# Designing a minibinder against Streptomyces DsbA

The target was DsbA from Streptomyces, a member of a family of proteins that introduce disulfide bonds into other proteins. The site was a mostly helical surface where acidic side chains lie among leucines, an isoleucine and a tyrosine, beside a short loop. A 73-residue minibinder faced it with helices 1 and 2.

Target sequence: MNASAAPGPTGPARPVLDVWCDLQCSDCATALTDVRALRERYGDRLEIRLRHFPLAKHKHAYAAAQAAEEAAGQGQGWPYAEAVLARAEELGKGGEKVLLDVAGKLGLDAEEIDTALIDGRHLLAVDADEAEGKAIGVTGTPTYVIGGERLDGGKSQEGLRARIEEITDRLLAGDGSTAG

Starting binder sequence: SKARRRLRRMIRRLREIVYEYKENGGRDKERYVRILRRAKRRMIRYFSDVDDEELEEEAKRVVDELIEEIENA

This is the structural model for those sequences.
């Protein structure tokens, strides 16, 4: 076997962007705008994950996280999260009714969303995200993590997408940059 | 009733969570206790909102028993 046929297809794992969001936090709406732009630029070369970080001060954020997990199971996780964030102030004032109204407007099974808020089916998933976020130092939302770097979007959104793109490009070129 | 049906589903799910804790060899006890306490708090709020004191007390009792099961495991 000649050297040109050996170690062929092992490239680096696909980069992952984790976005820790509280769905009652209006600042996270900017995060989803950036996610859309990143998804358009990188397609399948970048995995983007919504990570739940419901802040204790937001009475309905934990319920919103569970509703988003249920919506994801119905095939519309990102559209649901976007729609809830667009109404974050209303969610804070109107409570879980907003979560069901969003579900209905997206054609989701709103009764199943309502049931999922109570029956605990998503408790572990939301808790696992929150626990991991705390372990890596997330204290506010939105917070982005990629390539081991934590970027705090809560302080400033300026230049944040460009930094994420810089890191993504570096990760995608990682093995290639040394092989020339 | 709808409230009783939801209580049964939550209890079933919490029992599954306790089972998972035991299957992982009892790791992360404090995390699992926190999950059950969060579920308890959510159920208490729900049954208080629908004004069902008997289901509220049943929920408290069952979840406290499950928490104790974890703490003694």
């Amino acid at each position: 076997m000649n050297a040109s046929a050996a170690p062929g297809p092992t490239g680096p794992a696909r980069p992952v962007l984790d976005v820790w969001c509280d769905l009652q936090c209006s600042d996270c709406a900017t995060a989803l705008t950036d996610v859309r732009a990143l998804r358009e630029r990188y397609g399948d070369r970048l995995e983007i994950r919504l990570r739940h970080f419901p802040l204790a001060k937001h009475k309905h954020a934990y319920a919103a996280a569970q509703a988003a997990e249920e919506a994801a199971g119905q095939g519309q996780g990102w559209p649901y999260a976007e729609a809830v964030l667009a109404r974050a102030e209303e969610l804070g004032k109107g409570g879980e009714k907003v979560l069901l109204d969003v579900a209905g407007k997206l054609g989701l099974d709103a009764e199943e969303i309502d049931t999922a808020l109570i029956d605990g089916r998503h408790l572990l998933a939301v808790d696992a995200d929150e626990a991991e976020g705390k372990a890596i130092g997330v204290t506010g939302t939105p917070t982005y993590v990629i390539g081991g770097e934590r970027l705090d979007g809560g302080k400033s959104q300026e230049g944040l997408r460009a930094r994420i793109e810089e890191i993504t490009d570096r990760l995608l070129a990682g093995d290639g940059s040394t092989a020339g | 009733s709808k409230a009783r049906r939801r209580l049964r589903r939550m209890i079933r799910r919490l029992r599954e969570i306790v089972y998972e804790y035991k299957e992982n060899g009892g790791r992360d006890k404090e995390r699992y206790v926190r999950i059950l306490r969060r579920a308890k708090r959510r159920m208490i709020r729900y049954f208080s909102d629908v004004d069902d004191e008997e289901l509220e007390e049943e929920a408290k009792r069952v979840v406290d028993e499950l928490i104790e099961e974890i703490e003694n495991a």

All structures and outcomes described here were computed, and none was measured experimentally. Each design was built on and compared with the reference, meaning the best design up to that point.

## Charged contacts and the middle of helix 2

With phenylalanine in place of Arg9 in binder helix 1, predicted affinity fell. The arginine had formed salt bridges with target Glu112 and Asp119, despite lying near the like charge of target Arg121. Phenylalanine cannot pair with a carboxylate, which may explain why no reliable binding pose emerged.

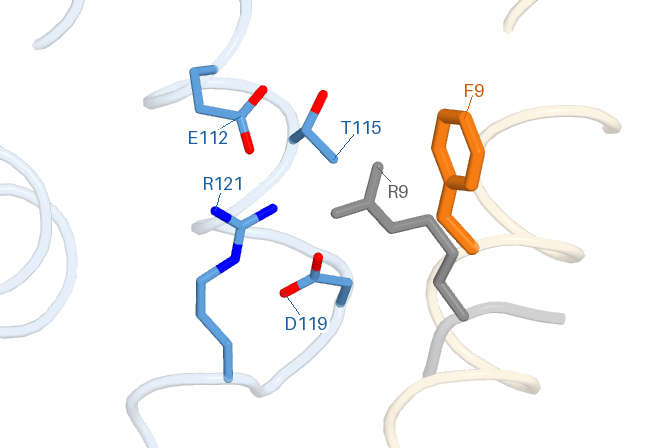
Phenylalanine (orange) in place of binder Arg9 (gray), with target Glu112, Thr115, Asp119 and Arg121 in blue. Here and below, any dashes link polar atoms that lie close in one sampled model; the text counts only contacts that most of the models share.

Lysine in place of Arg38, in binder helix 2, was predicted to diminish binding. Arg38 had rested against target Tyr62 and paired with target Glu130, whereas the lysine design could not be placed with confidence. Since the charge was preserved, arginine's longer reach or flat guanidinium group probably mattered.

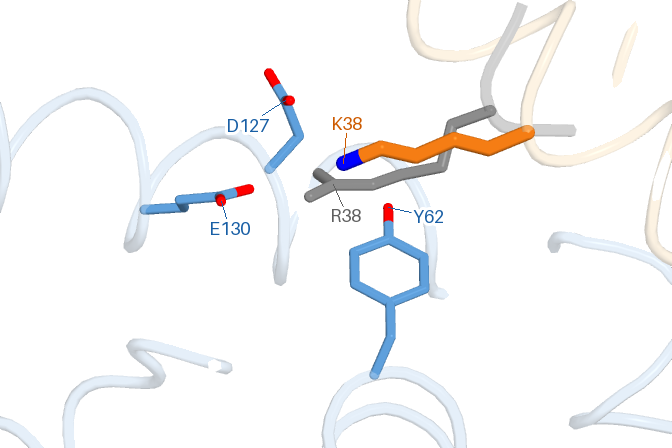
Lysine in place of binder Arg38, with target Tyr62, Asp127 and Glu130.

The next design made three substitutions in binder helix 2: leucine in place of Ile35, proline in place of Arg42 and alanine in place of Met43. Predicted affinity rose sharply, and this design became the reference. Leu35 lay against target Leu123 and Asp127, as isoleucine had. Pro42 gave up a salt bridge to target Glu96 and only grazed that residue and target Leu117. Ala43 brushed target Ile118, where methionine had made no steady contact.

Elsewhere, binder Arg6 stopped packing against target Asp114, and binder Arg34 lost its salt bridge to target Asp127. These contacts do not explain the gain, and no single substitution can be credited with it.

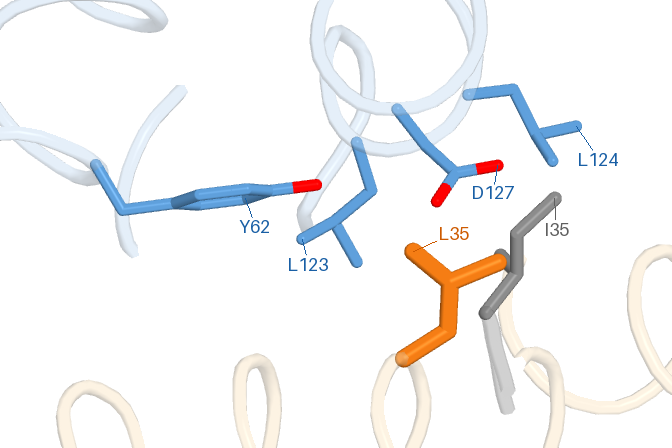
Leucine in place of binder Ile35, with target Tyr62, Leu123, Leu124 and Asp127.

Glutamine in place of binder Arg9 made predicted binding much weaker. In this reference, the arginine lay against target Asp119. Glutamine made only glancing contact with target Thr115 and Asp119, although binder Arg41 newly met target Lys59. A shorter, neutral side chain seemed a poor match for this acidic patch, even though it removed the like charge near target Arg121.

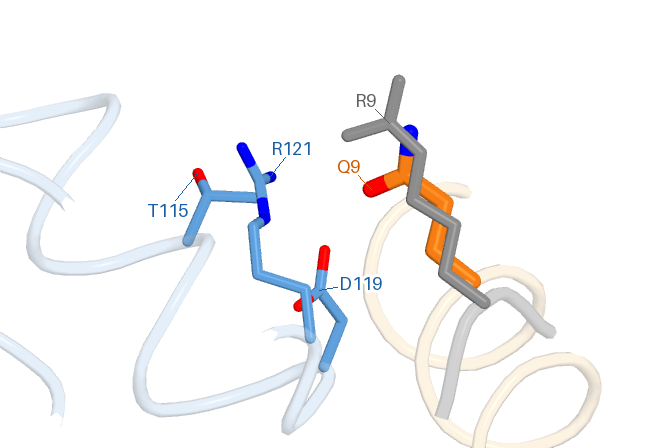
Glutamine in place of binder Arg9, with target Thr115, Asp119 and Arg121.

## The surface around target Asp127

Threonine in place of Arg31, isoleucine in place of Arg34 and proline in place of Arg38, all in binder helix 2, together lowered predicted affinity greatly. The design had no dependable pose. In the reference, Arg31 had paired with target Asp127, Arg34 had sat near target Lys134, and Arg38 had contacted target Tyr62 and Glu130. Both the loss of positive charge and a proline within the helix could have contributed.

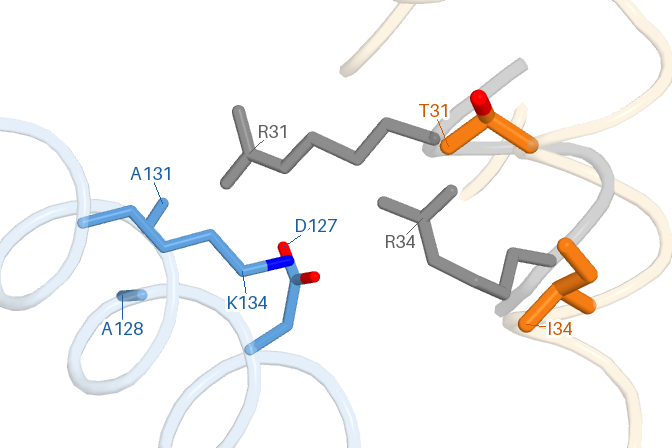
Isoleucine in place of binder Arg34 and threonine in place of Arg31, overlaid on the reference pose, with target Asp127, Ala128, Ala131 and Lys134.

Predicted affinity also decreased with aspartate in place of binder Arg34. The substitution removed a like charge near target Lys134, but the short aspartate found no lasting partner. An added negative charge was perhaps unwelcome on a helix facing target Asp127 and Glu130.

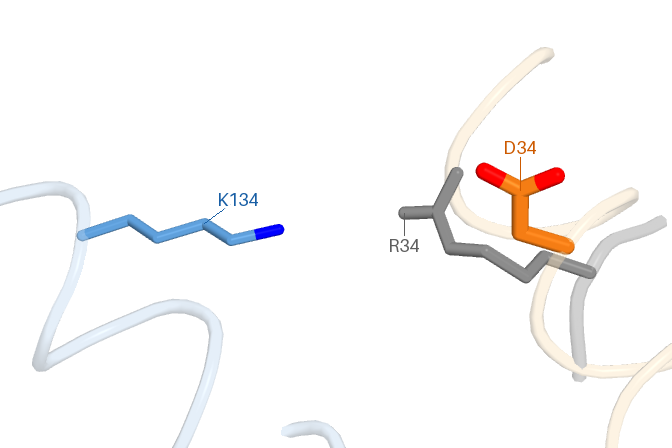
Aspartate in place of binder Arg34, with target Lys134.

Another design combined phenylalanine in place of binder Leu14, lysine in place of Glu20 and asparagine in place of Arg31. Its predicted binding was far weaker, and its pose was uncertain. In binder helix 1, Leu14 had only skimmed target Leu123, and Glu20 had made no steady contact. Arg31 had supplied the salt bridge to target Asp127, making its loss a plausible cause, though the other substitutions could not be excluded.

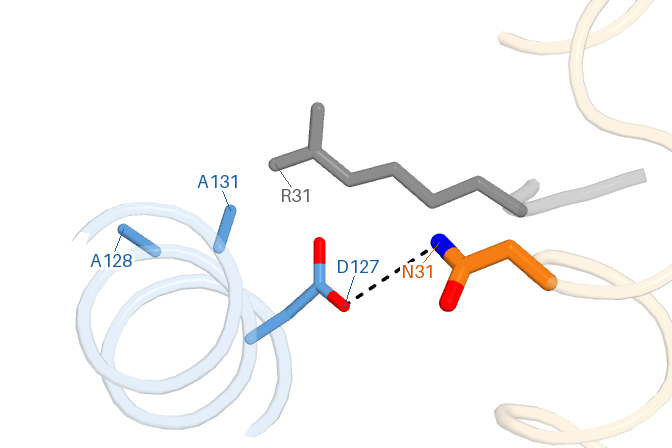
Asparagine in place of binder Arg31, with target Asp127, Ala128 and Ala131.

With glutamine in place of binder Arg31 as the only substitution, predicted affinity was lower. Glutamine still lay against target Asp127, but a hydrogen bond replaced the salt bridge. A neutral donor apparently made up only part of what the charged group had provided.

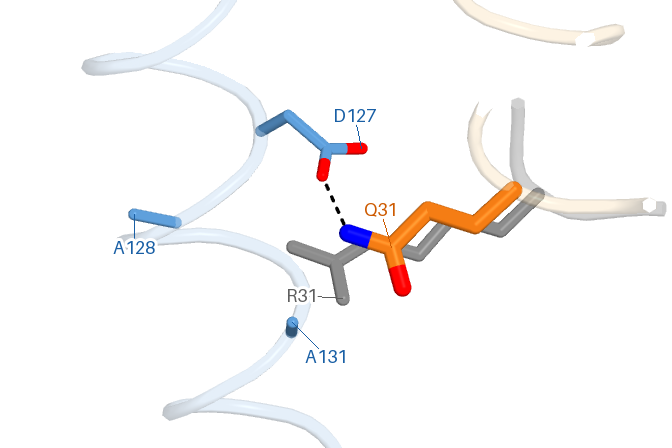
Glutamine in place of binder Arg31, with target Asp127, Ala128 and Ala131.

## Side chains facing target Asp119 and Asp127

Phenylalanine in place of Met10, in binder helix 1, was predicted to boost binding and was carried into a new reference. Methionine had lightly touched target Ile118 and Asp119, while phenylalanine merely grazed Ile118. Meanwhile, binder Arg13 gained a hydrogen bond to the backbone of target Gly120, and binder Arg41 came against target Lys59. The ring's own contacts did not account for the gain, so its effect may have been indirect.

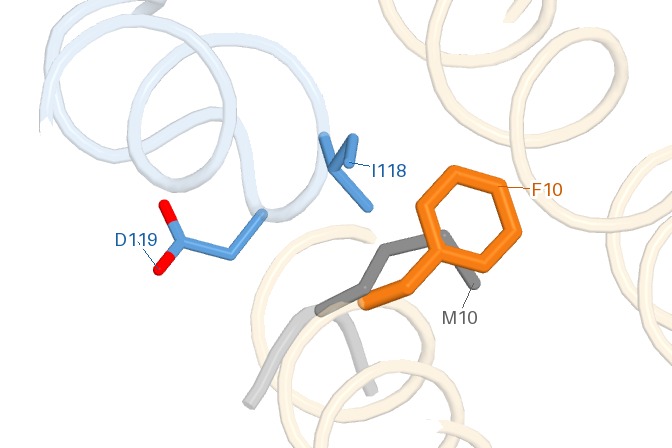
Phenylalanine in place of binder Met10, with target Ile118 and Asp119.

Predicted affinity fell steeply with tyrosine in place of binder Arg9, and no trustworthy pose was found. The arginine made only light contact with target Thr115 and Asp119 in this reference, so packing hardly explained the loss. Alongside the phenylalanine and glutamine results at this position, it suggested a need for positive charge.

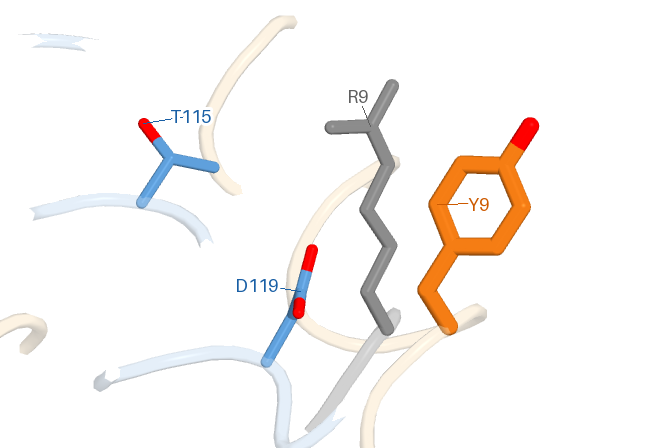
Tyrosine in place of binder Arg9, with target Thr115 and Asp119.

Isoleucine in place of binder Arg31 brought a large decrease in predicted affinity and left the pose unresolved. The arginine had formed a salt bridge with target Asp127. Isoleucine offers neither that charge nor glutamine's hydrogen bond, which may explain why its penalty was the larger.

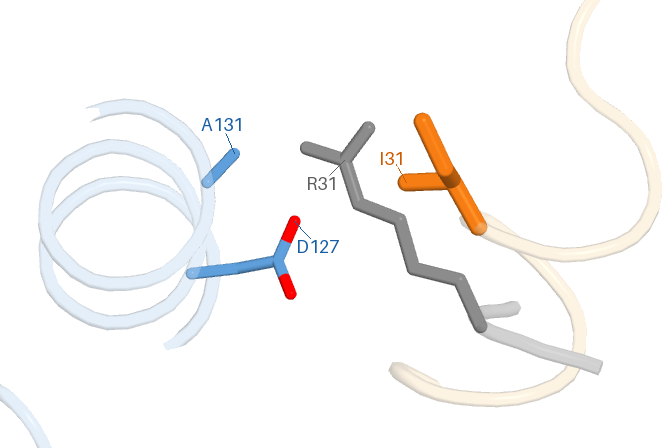
Isoleucine in place of binder Arg31, with target Asp127 and Ala131.

Valine in place of binder Leu35 was predicted to diminish binding greatly. Leucine now lay against target Tyr62 and Asp127, whereas valine kept Asp127 but exchanged Tyr62 for target Leu123 and Leu124. Binder Arg41 lost its hold on target Lys59. New contacts formed between binder Arg9 and target Thr115, binder Arg31 and the backbone of target Leu124, and binder Arg34 and target Asp127, but did not compensate. The shorter, β-branched valine may have seated helix 2 less well.

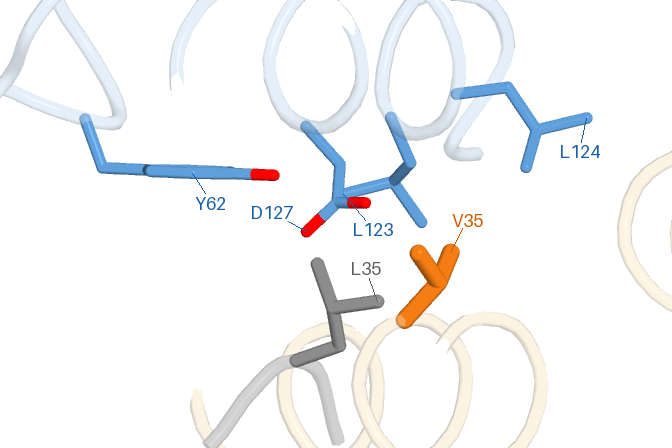
Valine in place of binder Leu35, with target Tyr62, Leu123, Leu124 and Asp127.

Tyrosine in place of binder Arg9, aspartate in place of Phe10 and tyrosine in place of Leu35 together gave much lower predicted affinity, without a credible pose. Arg9 had brushed target Thr115 and Asp119, Phe10 had grazed target Ile118, and Leu35 had met target Tyr62 and Asp127. Tyr9 had already been costly alone, so this design revealed little about the other two substitutions.

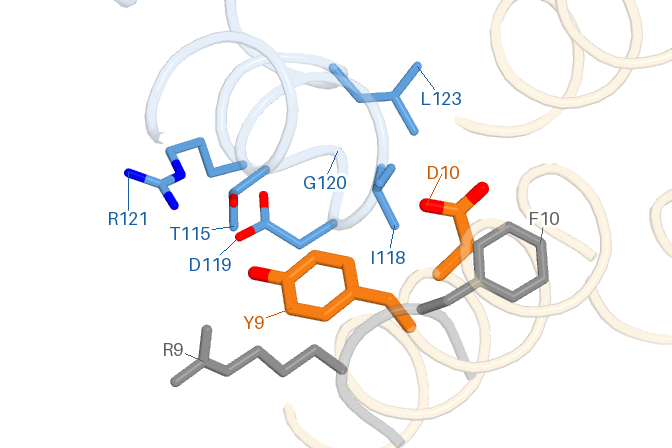
Tyrosine in place of binder Arg9 and aspartate in place of Phe10, with target Thr115, Ile118, Asp119, Gly120, Arg121 and Leu123.

## Helix 1 and the target loop

With asparagine in place of Arg13 in binder helix 1, predicted affinity increased greatly, and the design became the reference. Arginine had lain across target Asp119, Gly120 and Arg121, hydrogen-bonding to the Gly120 backbone. Asparagine stayed against Gly120 and Arg121 but hydrogen-bonded to both the backbone and side chain of Asp119.

Binder Phe10 now packed against target Asp119, and binder Ile17 and Arg38 against target Leu123. Arg38 lost its salt bridge to target Glu130, and binder Arg41 left target Lys59. The compact amide probably let the helix settle closer while removing a positive charge beside target Arg121.

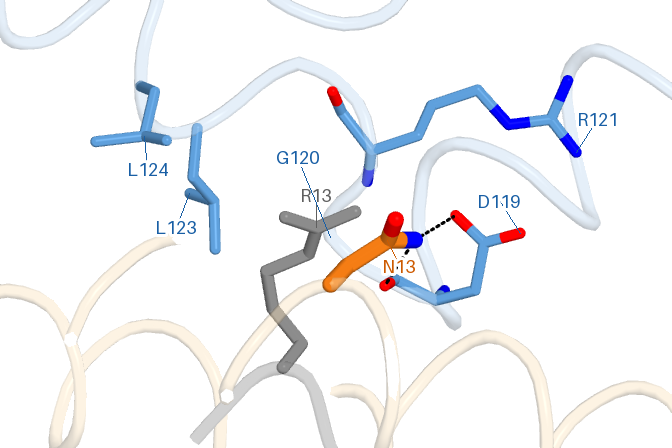
Asparagine in place of binder Arg13, with target Asp119, Gly120, Arg121, Leu123 and Leu124.

Lysine in place of binder Phe10 gave weaker predicted binding. Like phenylalanine, it lay against target Asp119, and it added a hydrogen bond to the backbone of target Ile118. Binder Arg9 gained a salt bridge to Asp119, but binder Arg6 stopped packing against Ile118. The new polar contacts may have been worth less than the nonpolar packing they displaced.

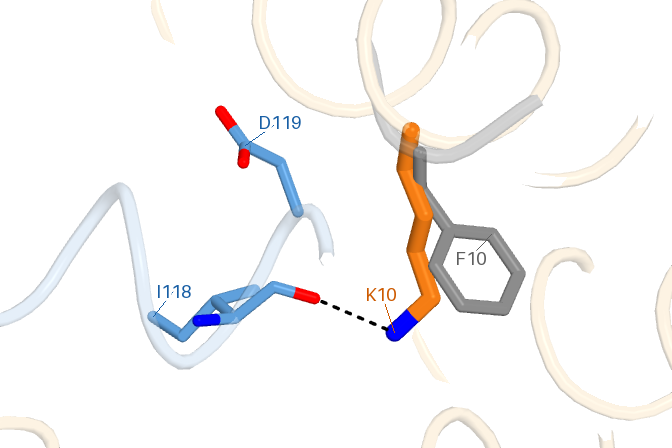
Lysine in place of binder Phe10, with target Ile118 and Asp119.

## What the target wants from a binder

The best design carried Phe10, Asn13, Leu35, Pro42 and Ala43. Its predicted binding was far stronger than that of the start, and its interface was modelled with confidence.

Final binder sequence: SKARRRLRRFIRNLREIVYEYKENGGRDKERYVRLLRRAKRPAIRYFSDVDDEELEEEAKRVVDELIEEIENA

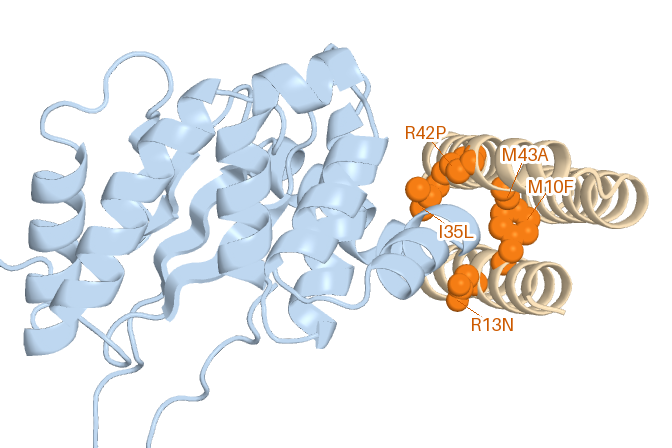
The final complex, with the target in pale blue, the binder in pale orange and side chains that differ from the start as orange spheres.

On binder helix 1, the predictions favored arginine at position 9 beside target Asp119, phenylalanine at 10, and the small hydrogen-bonding asparagine at 13 against the loop. On helix 2, they favored arginine at 31 for its salt bridge to target Asp127, leucine at 35 against Leu123 and Asp127, and arginine at 38 against Tyr62 and Leu123. Binder Pro42 and Ala43 were supported only in combination with Leu35.

Other contacts were modelled but never tested individually. Binder Lys2, Arg6 and Arg45 paired with the target's acidic Glu111, Asp114 and Glu96. Binder Ile17 covered target Leu123 and Leu124, binder Glu20 met Leu124, and binder Tyr46 lay against target Ile118.

The predictions disfavored neutral replacements at binder positions 9 and 31, lysine at 10 or 38, aspartate at 34 and valine at 35. Overall, they favored positive side chains facing the target's acids, nonpolar ones over its hydrophobic patches, and a compact, neutral amide beside target Arg121.